A methionine, flanked by a phenylalanine and a histidine, ends a strand of the target, a glutaredoxin-like protein from the Candida/Lodderomyces clade. A 74-residue minibinder is modelled against this site. All structures here are computed, so every effect on binding is a prediction rather than a measurement.

Target sequence: MSLIRQFSRHLYASSCVRGPAAFSLTFFTKDNCKLCSDAKMVLEKSLKSPTLKNANFIIKNVDIQALENREWFDKYCYDVPVLHIEKPGAKLKKFMHYLHEDDIIRELRSEQ

Starting binder: GLRFKGKNYELYLDEDDNLIFYSYEDDYEYIMRPTEEYLDSAEYFMMRQIKKKDKKKFKKFIKKLFKKIFKLLQ

Predicted complex (target, then binder):
């Protein structure tokens, strides 16, 4: 993954040429959460699957306990781990609690 | 198949027997593989999304839907 995908700044990024529109994945987590660490491993394994030909994933990790993330804590404190998958022109997809590699891969292979 | 279709929400099993909760108002799909570990957490999340006026009907539908899911897990 090139260093510009997850931190892209379009206002000043004239020297970077981006490929096809990226899928954005946001993983919501907290410390001392076994389900969260298990889900993170499933997500990482899914992203390495050779069946995924879309090279442009932007991946963000959000610690819901961080002070700047109060709105996310209020939204997901009972539900982490939570995975958002955002695709250009598609509805937001949410997976929660237990993640499964084949479900994530199937979603990432779909444009909808 | 079993489907709850309200003004603001839909809940159903898709053709692969995944649980789909669609919020029209907040414009998202919650997609869940139905396993025994997951059903209570999924219900708790969904019940927190439902407006108060719909909670009784939605809860009754969840009980019926979860009976179907338990049969599929056999």
């Amino acid at each position: 993954m090139s260093l510009i995908r997850q931190f892209s700044r379009h206002l000043y990024a004239s020297s970077c040429v981006r490929g096809p529109a990226a899928f954005s994945l946001t993983f919501f987590t907290k410390d001392n959460c076994k389900l969260c660490s298990d889900a993170k491993m499933v997500l990482e394994k899914s992203l390495k699957s050779p069946t995924l030909k879309n090279a442009n994933f932007i991946i963000k990790n959000v610690d819901i306990q961080a002070l700047e993330n109060r709105e996310w804590f209020d939204k997901y404190c009972y539900d982490v781990p939570v995975l958002h998958i955002e695709k250009p022109g598609a509805k937001l997809k949410k997976f929660m609690h237990y993640l499964h590699e084949d479900d994530i891969i199937r979603e990432l292979r779909s444009e909808q | 198949g079993l489907r709850f279709k309200g003004k603001n929400y839909e809940l159903y099993l898709d053709e692969d027997d995944n649980l789909i909760f669609y919020s029209y108002e907040d414009d998202y799909e919650y997609i869940m593989r139905p396993t025994e570990e997951y059903l209570d957490s999924a219900e708790y999340f969904m019940m927190r999304q439902i407006k108060k006026k719909d909670k009784k009907k939605f809860k009754k539908f969840i009980k019926k839907l979860f009976k179907k899911i338990f049969k599929l897990l056999q």

The binder's third strand pairs with the target strand running from Leu92 to Met96, while its first helix lies against neighbouring loops. Each variant edits the current lead, initially the starting binder, and is compared with it.

Problem. Binder Phe45 rests on target Asp79 and Met96, and Arg48 forms a salt bridge with that aspartate. With phenylalanine 45 to leucine and arginine 48 to threonine, is binding tightened or loosened?

Solution. Greatly loosened, by prediction. No reliable pose emerges. Threonine cannot replace the charge pair and leucine offers less surface, so either edit could be responsible.

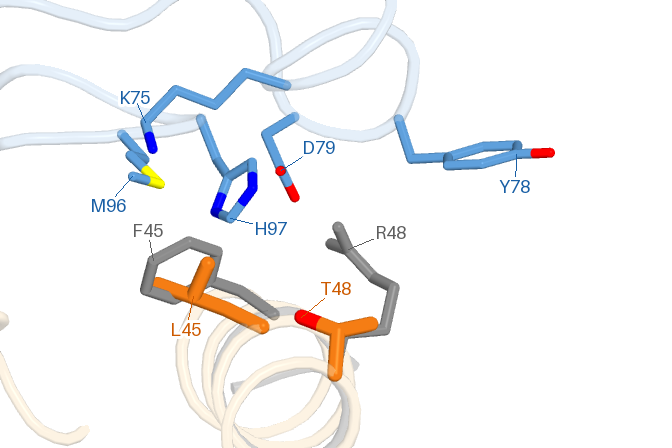
Phenylalanine 45 to leucine and arginine 48 to threonine, overlaid on the earlier pose near target Asp79 and Met96, with old side chains gray, new ones orange and target residues blue. The close-ups each come from a single predicted structure, whose polar contacts are dashed; the discussion ignores those that don't recur across predictions.

Problem. Binder Lys7, Asp16 and Met32 have no stable target contacts. True or false: lysine 7 to glutamate, aspartate 16 to asparagine and methionine 32 to alanine would cost some binding.

Solution. False; predicted binding improves, and this variant becomes the current lead. Binder Asn16 now touches target Arg106 and Glu29 pairs with target Lys91, though Phe45 leaves target Asp79. The added contacts may help, but no single edit can be credited.

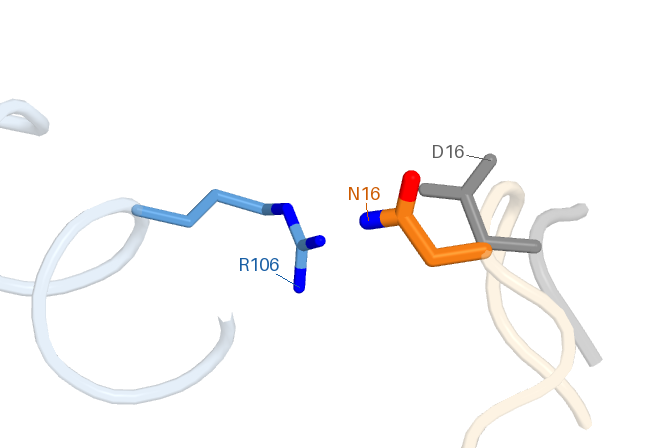
Aspartate 16 to asparagine, beside target Arg106.

Problem. Binder Arg33 touches target His100 and forms salt bridges with Asp102 and Asp103. Binder Glu37 meets target Tyr98, while Tyr38 covers target Met96, His97 and Tyr98 and hydrogen-bonds to the Met96 backbone. Do arginine 33 to histidine, glutamate 37 to threonine and tyrosine 38 to phenylalanine leave binding intact?

Solution. No, predicted binding is badly impaired, with no dependable placement. Histidine, short and mostly neutral, is plausibly a poor partner for two aspartates.

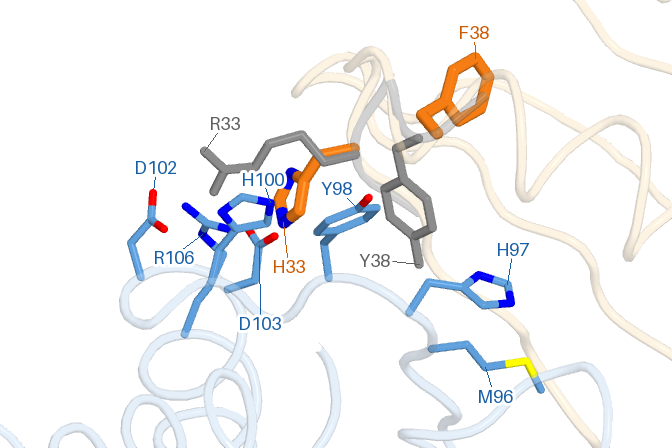
Arginine 33 to histidine and tyrosine 38 to phenylalanine, overlaid on the earlier pose near target Tyr98, Asp102 and Asp103.

Problem. Binder Asp27 grazes target Lys91 and Leu92, Ile31 nestles against target Lys93 and Phe95, and Tyr38 covers target Met96 to Tyr98. Do aspartate 27 to lysine, isoleucine 31 to tryptophan and tyrosine 38 to aspartate tighten or loosen binding?

Solution. They loosen it sharply in the model. Binder Trp31 keeps its backbone bond to target Lys94 and touches Phe95 but not Lys93. Binder Asp38 trades target Met96 and His97 for a hydrogen bond to His100, and Arg33 loses target Asp102. The bulky tryptophan may be unsettling its neighbours.

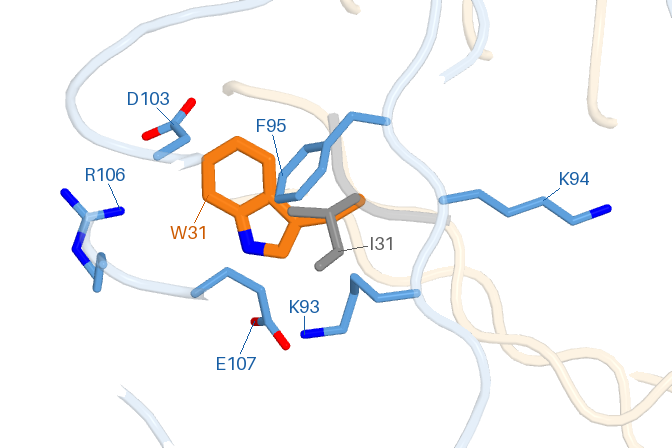
Isoleucine 31 to tryptophan, near target Lys93, Lys94 and Phe95.

Problem. Binder Arg33 bridges the target's aspartate pair, and Phe45 lies on target Met96. True or false: arginine 33 to lysine and phenylalanine 45 to lysine would weaken binding.

Solution. True, much predicted binding is lost, and the pose is uncertain. Lysine keeps the charge at 33 but lacks arginine's forked head, while at 45 it puts charge beside a greasy methionine. Either could hurt.

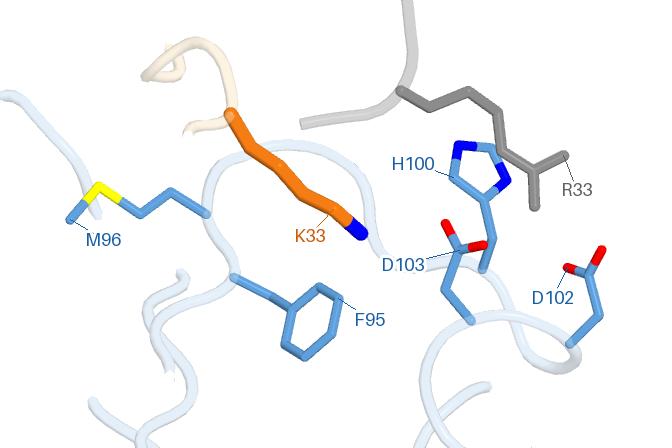
Arginine 33 to lysine, overlaid on the earlier pose near target Asp102 and Asp103.

Problem. Binder Asn16 touches target Arg106, and Tyr38 covers target Met96 to Tyr98. Do asparagine 16 to glutamine and tyrosine 38 to isoleucine leave binding intact?

Solution. No, expected binding falls steeply, and no trustworthy complex forms. Isoleucine branches near the backbone and may fit this helix position awkwardly, but the glutamine cannot be excluded.

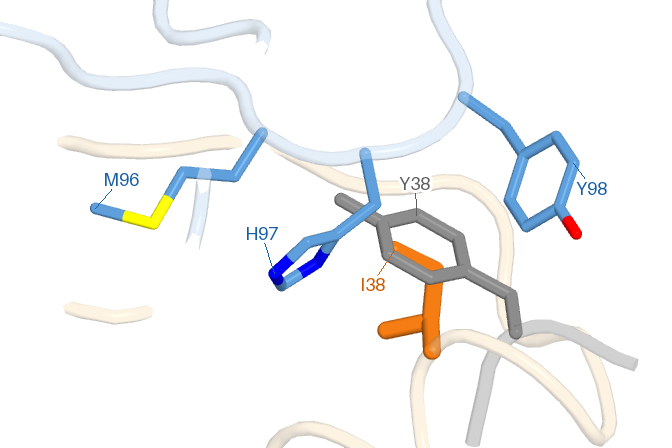
Tyrosine 38 to isoleucine, overlaid on the earlier pose near target Met96, His97 and Tyr98.

Problem. On the binder's pairing strand, Tyr28 contacts target Leu92 and Lys94, Tyr30 contacts Met96, and Ile31 contacts Lys93 and Phe95. With tyrosine 28 to glutamine, tyrosine 30 to methionine and isoleucine 31 to glutamine, is binding tighter or looser?

Solution. Far looser, the prediction says, with no settled pose. Aromatic and β-branched residues favor strands, so flexible replacements probably weaken both the strand and its packing.

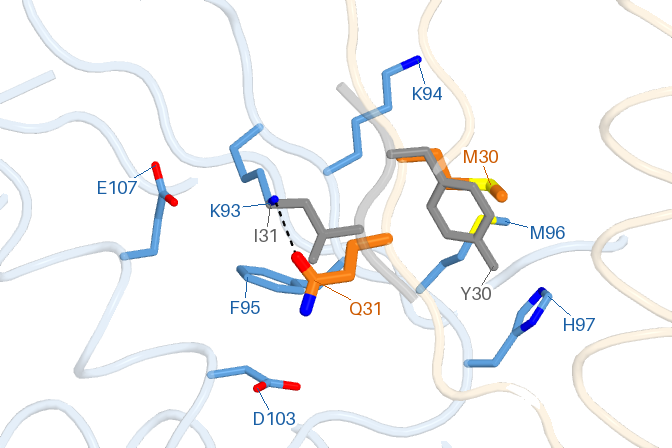
Isoleucine 31 to glutamine and tyrosine 30 to methionine, near target Phe95 and Met96.

Problem. Binder Glu37 leans on target Tyr98, while Asp17 and Leu72 make no lasting target contact. True or false: aspartate 17 to glycine, glutamate 37 to lysine and leucine 72 to lysine would cost binding.

Solution. False; the variant gains predicted binding and becomes the current lead. Binder Lys37 still meets target Tyr98, and Glu29 loses its salt bridge to target Lys91. Lysine can lie along an aromatic ring, but the contacts do not explain the gain.

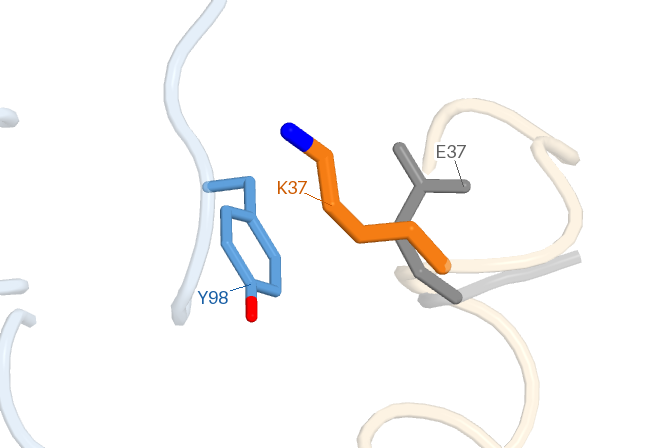
Glutamate 37 to lysine, beside target Tyr98.

Problem. Binder Tyr30 and Phe45 share target Met96, and Tyr44 touches target Tyr78. Do tyrosine 30 to histidine, tyrosine 44 to aspartate and phenylalanine 45 to tryptophan leave binding intact?

Solution. No, they impair modelled binding. Both new rings still reach target Met96, His30 adds target Lys94, and binder Ser41 hydrogen-bonds to target His97. Binder Asp44, however, leaves target Tyr78, and that lost packing may outweigh the additions.

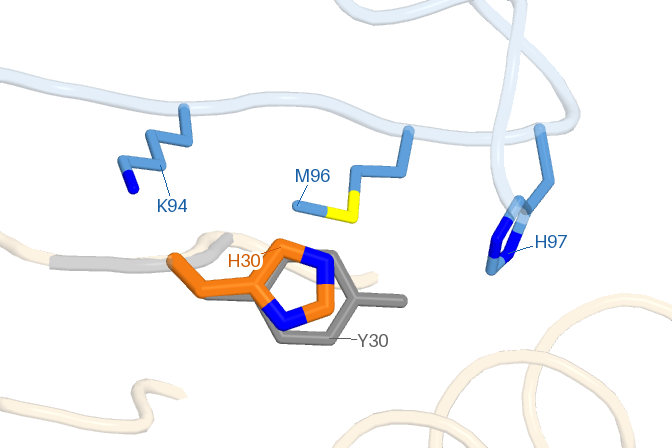
Tyrosine 30 to histidine, near target Lys94, Met96 and His97.

Problem. Binder Tyr28 lies on target Leu92 and Lys94, Arg33 on the aspartate pair, and Tyr38 on Met96 to Tyr98. Do tyrosine 28 to glutamine, arginine 33 to asparagine and tyrosine 38 to glutamate tighten or loosen binding?

Solution. They loosen predicted binding severely, leaving no credible pose. Removing a positive charge and adding a negative one probably suits this acidic patch poorly.

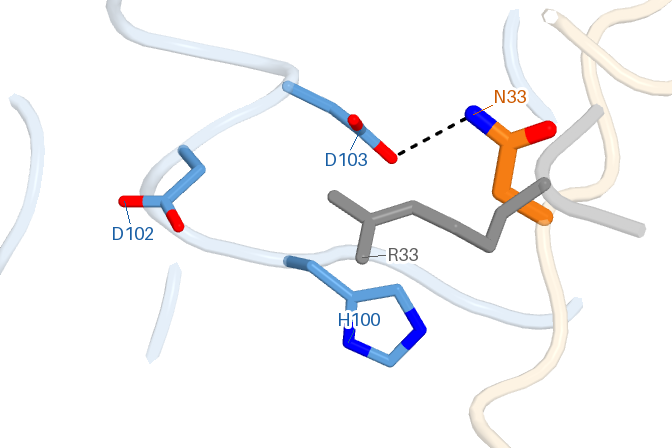
Arginine 33 to asparagine, near target His100, Asp102 and Asp103.

Problem. Binder Ile31 sits against target Lys93 and Phe95, and Tyr38 against Met96 to Tyr98. True or false: isoleucine 31 to methionine and tyrosine 38 to methionine would cost binding.

Solution. True, and the computed loss is large. The binder relocates, with Met31 on target Leu47 and Phe57, and Met38 on target Pro20 and Asn54 to Asn56. Hydrophobicity alone seems insufficient, and isoleucine's shape may help hold the original pairing.

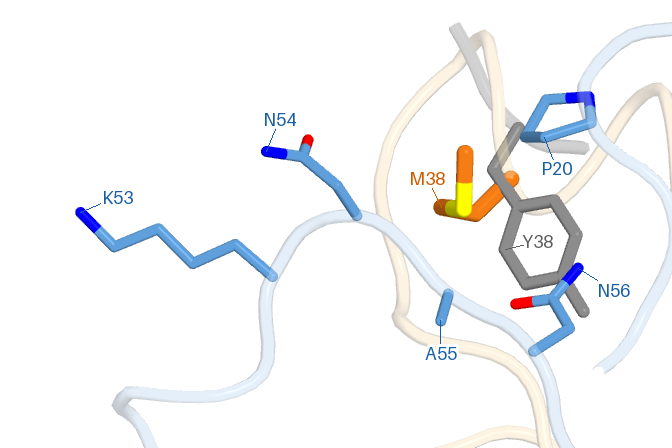
Tyrosine 38 to methionine, with the old binder overlaid on the new pose near target Pro20 and Asn54 to Asn56.

Problem. Binder Asp27 brushes target Lys91 and Leu92. Binder Glu29 lies against target Lys91 and Lys93, with backbone bonds to Leu92 and Lys94. Do aspartate 27 to glutamate and glutamate 29 to glutamine leave binding intact?

Solution. No, modelled binding suffers heavily. The binder shifts, its backbone bonding to target Asn61 through Glu27 and Ile59 through Gln29. A negative charge at 29 may help select the lysine-rich strand over others.

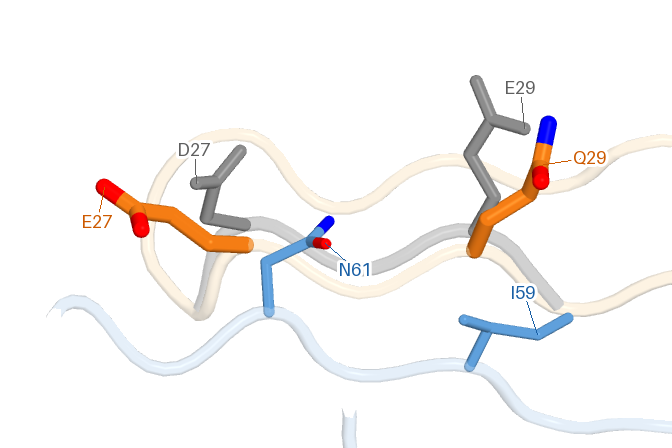
Glutamate 29 to glutamine and aspartate 27 to glutamate, with the old binder overlaid on the new pose near target Ile59 and Asn61.

Problem. Binder Asn16 meets target Arg106, Tyr28 meets Leu92 and Lys94, and Ile31 meets Lys93 and Phe95. With asparagine 16 to glutamine, tyrosine 28 to arginine and isoleucine 31 to tyrosine, is binding tightened or loosened?

Solution. Markedly loosened in the prediction, which finds no firm placement. Binder Arg28 may repel the target's lysines, and Tyr31 may be too large.

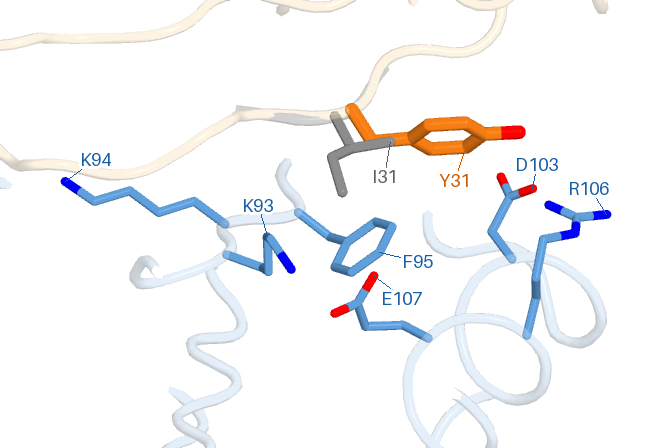
Isoleucine 31 to tyrosine, overlaid on the earlier pose near target Lys93 and Phe95.

Problem. Binder Arg33 pairs with target Asp102 and Asp103, and Arg48 with Asp79. True or false: arginine 33 to histidine and arginine 48 to proline would weaken binding.

Solution. True; predicted binding collapses, without a reliable pose. The likely cost is losing both charged anchors, and proline may also distort the helix.

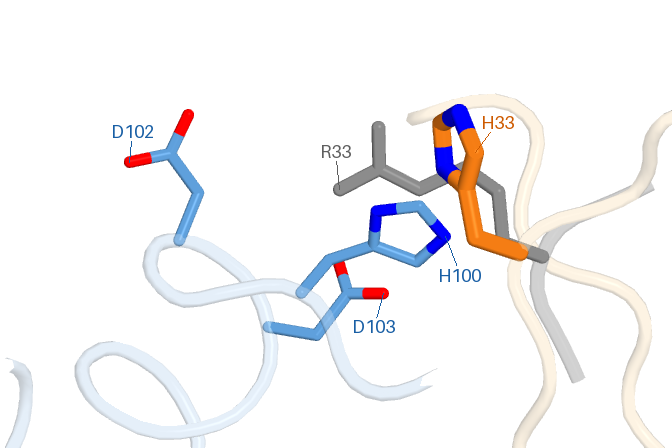
Arginine 33 to histidine, near target His100, Asp102 and Asp103.

Problem. Binder Tyr28 rests on target Leu92 and Lys94, and Tyr30 on Met96. Do tyrosine 28 to phenylalanine and tyrosine 30 to isoleucine leave binding intact?

Solution. No, expected binding declines. Both positions keep their partners and Ile30 adds target Lys94. Binder Phe45 gains target Tyr76 and Asp79, while Tyr38 loses packing against target His97. The contacts give no clear explanation, though the hydroxyls or the ring at 30 may matter.

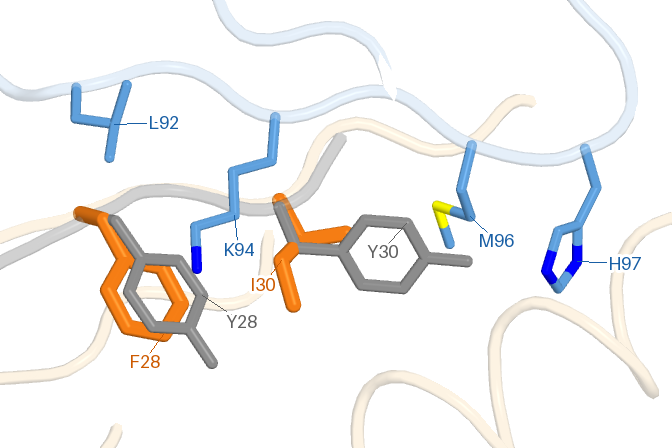
Tyrosine 30 to isoleucine and tyrosine 28 to phenylalanine, near target Leu92, Lys94 and Met96.

Problem. Binder Ile31 touches target Lys93 and Phe95, Arg33 the aspartate pair, and Ser41 target His97. Do isoleucine 31 to glycine, arginine 33 to glutamate and serine 41 to threonine tighten or loosen binding?

Solution. They loosen it drastically in the model, and docking is unresolved. Glycine removes the strand's packing at 31, and glutamate presumably repels the aspartates.

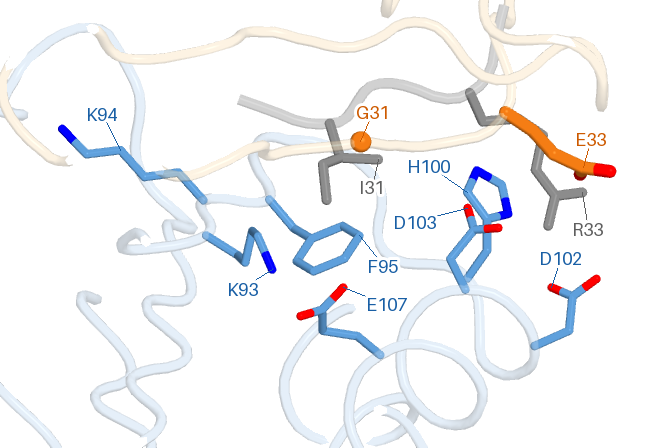
Isoleucine 31 to glycine and arginine 33 to glutamate, overlaid on the earlier pose near target Phe95, Asp102 and Asp103.

Problem. Binder Lys37 leans on target Tyr98, and Ser41 on His97. True or false: lysine 37 to valine and serine 41 to alanine would cost binding.

Solution. True, predicted binding drops far, with no convincing pose. Valine is short and a poor helix former, and alanine lacks serine's hydroxyl, so either might disturb the fit against this loop.

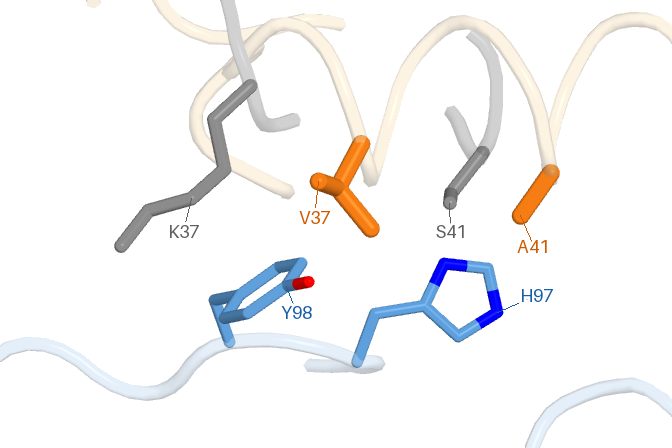
Serine 41 to alanine and lysine 37 to valine, near target His97 and Tyr98.

Problem. Binder Glu29 lies by target Lys91 and Lys93, Phe45 covers target Met96, and Arg48 pairs with target Asp79. Do glutamate 29 to aspartate, phenylalanine 45 to aspartate and arginine 48 to glutamine leave binding intact?

Solution. No, computed binding is gravely impaired and the pose is doubtful. Aspartate forms strands poorly, and the helix edits probably turn attraction to target Asp79 into repulsion.

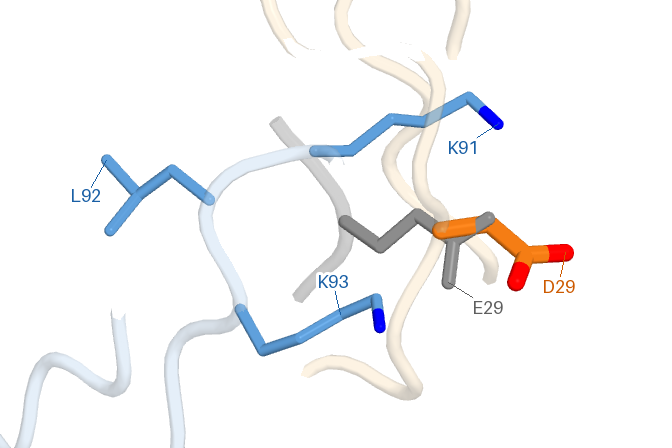
Glutamate 29 to aspartate, overlaid on the earlier pose near target Lys91, Leu92 and Lys93.

Problem. Binder Tyr38 covers target Met96 to Tyr98 and hydrogen-bonds to the Met96 backbone, while Phe70 has no consistent target contact. With tyrosine 38 to glycine and phenylalanine 70 to arginine, is binding tightened or loosened?

Solution. Tightened, by prediction, making this the current lead. Binder Gly38 only skims target Tyr98, but Ser41 now reaches that ring and Phe45 regains target Asp79, although Arg33 nears the like-charged target Arg106. Removing bulk may let the helix settle differently, or the distant edit may contribute. The tyrosine appears dispensable, so its loss alone is unlikely to explain the earlier setbacks.

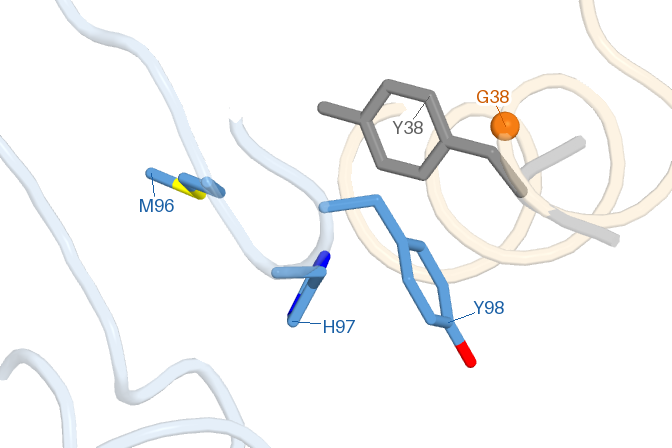
Tyrosine 38 to glycine, near target Met96, His97 and Tyr98.

This variant is the best overall, with a confidently modelled interface and far better predicted binding than the start. It carries the binder substitutions Glu7, Asn16, Gly17, Ala32, Lys37, Gly38, Arg70 and Lys72.

Final binder: GLRFKGENYELYLDENGNLIFYSYEDDYEYIARPTEKGLDSAEYFMMRQIKKKDKKKFKKFIKKLFKKIRKKLQ

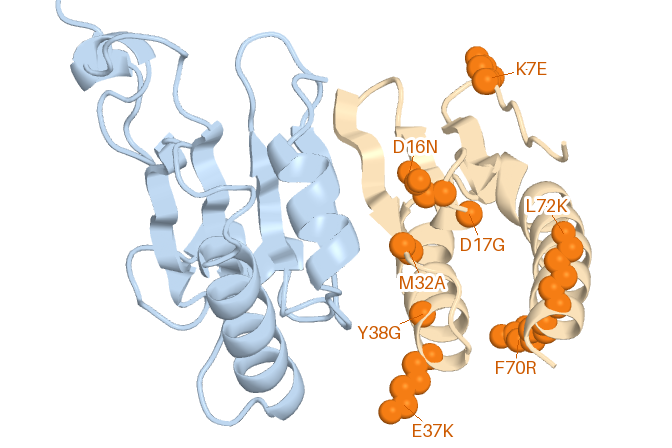
The final complex, with the target pale blue, the binder pale orange and side chains that differ from the start as orange spheres.

Because edits come in groups, preferences at single positions remain inferences. The predictions favor a binder strand paired with target Leu92 to Lys94, carrying tyrosines at 28 and 30, glutamate at 29 beside the target's lysines, and isoleucine at 31 against target Phe95. They favor arginines at 33 and 48, facing target Asp102 and Asp103 on one side and Asp79 on the other.

Along the binder's helix, they favor Lys37 and Ser41 against target Tyr98 and His97, Tyr44 against target Tyr78, and Phe45 against target Met96, with no side chain needed at 38. They disfavor removing the charges at 29, 33 or 48, reshaping Ile31, and putting charged residues in place of the rings at 28, 44 and 45.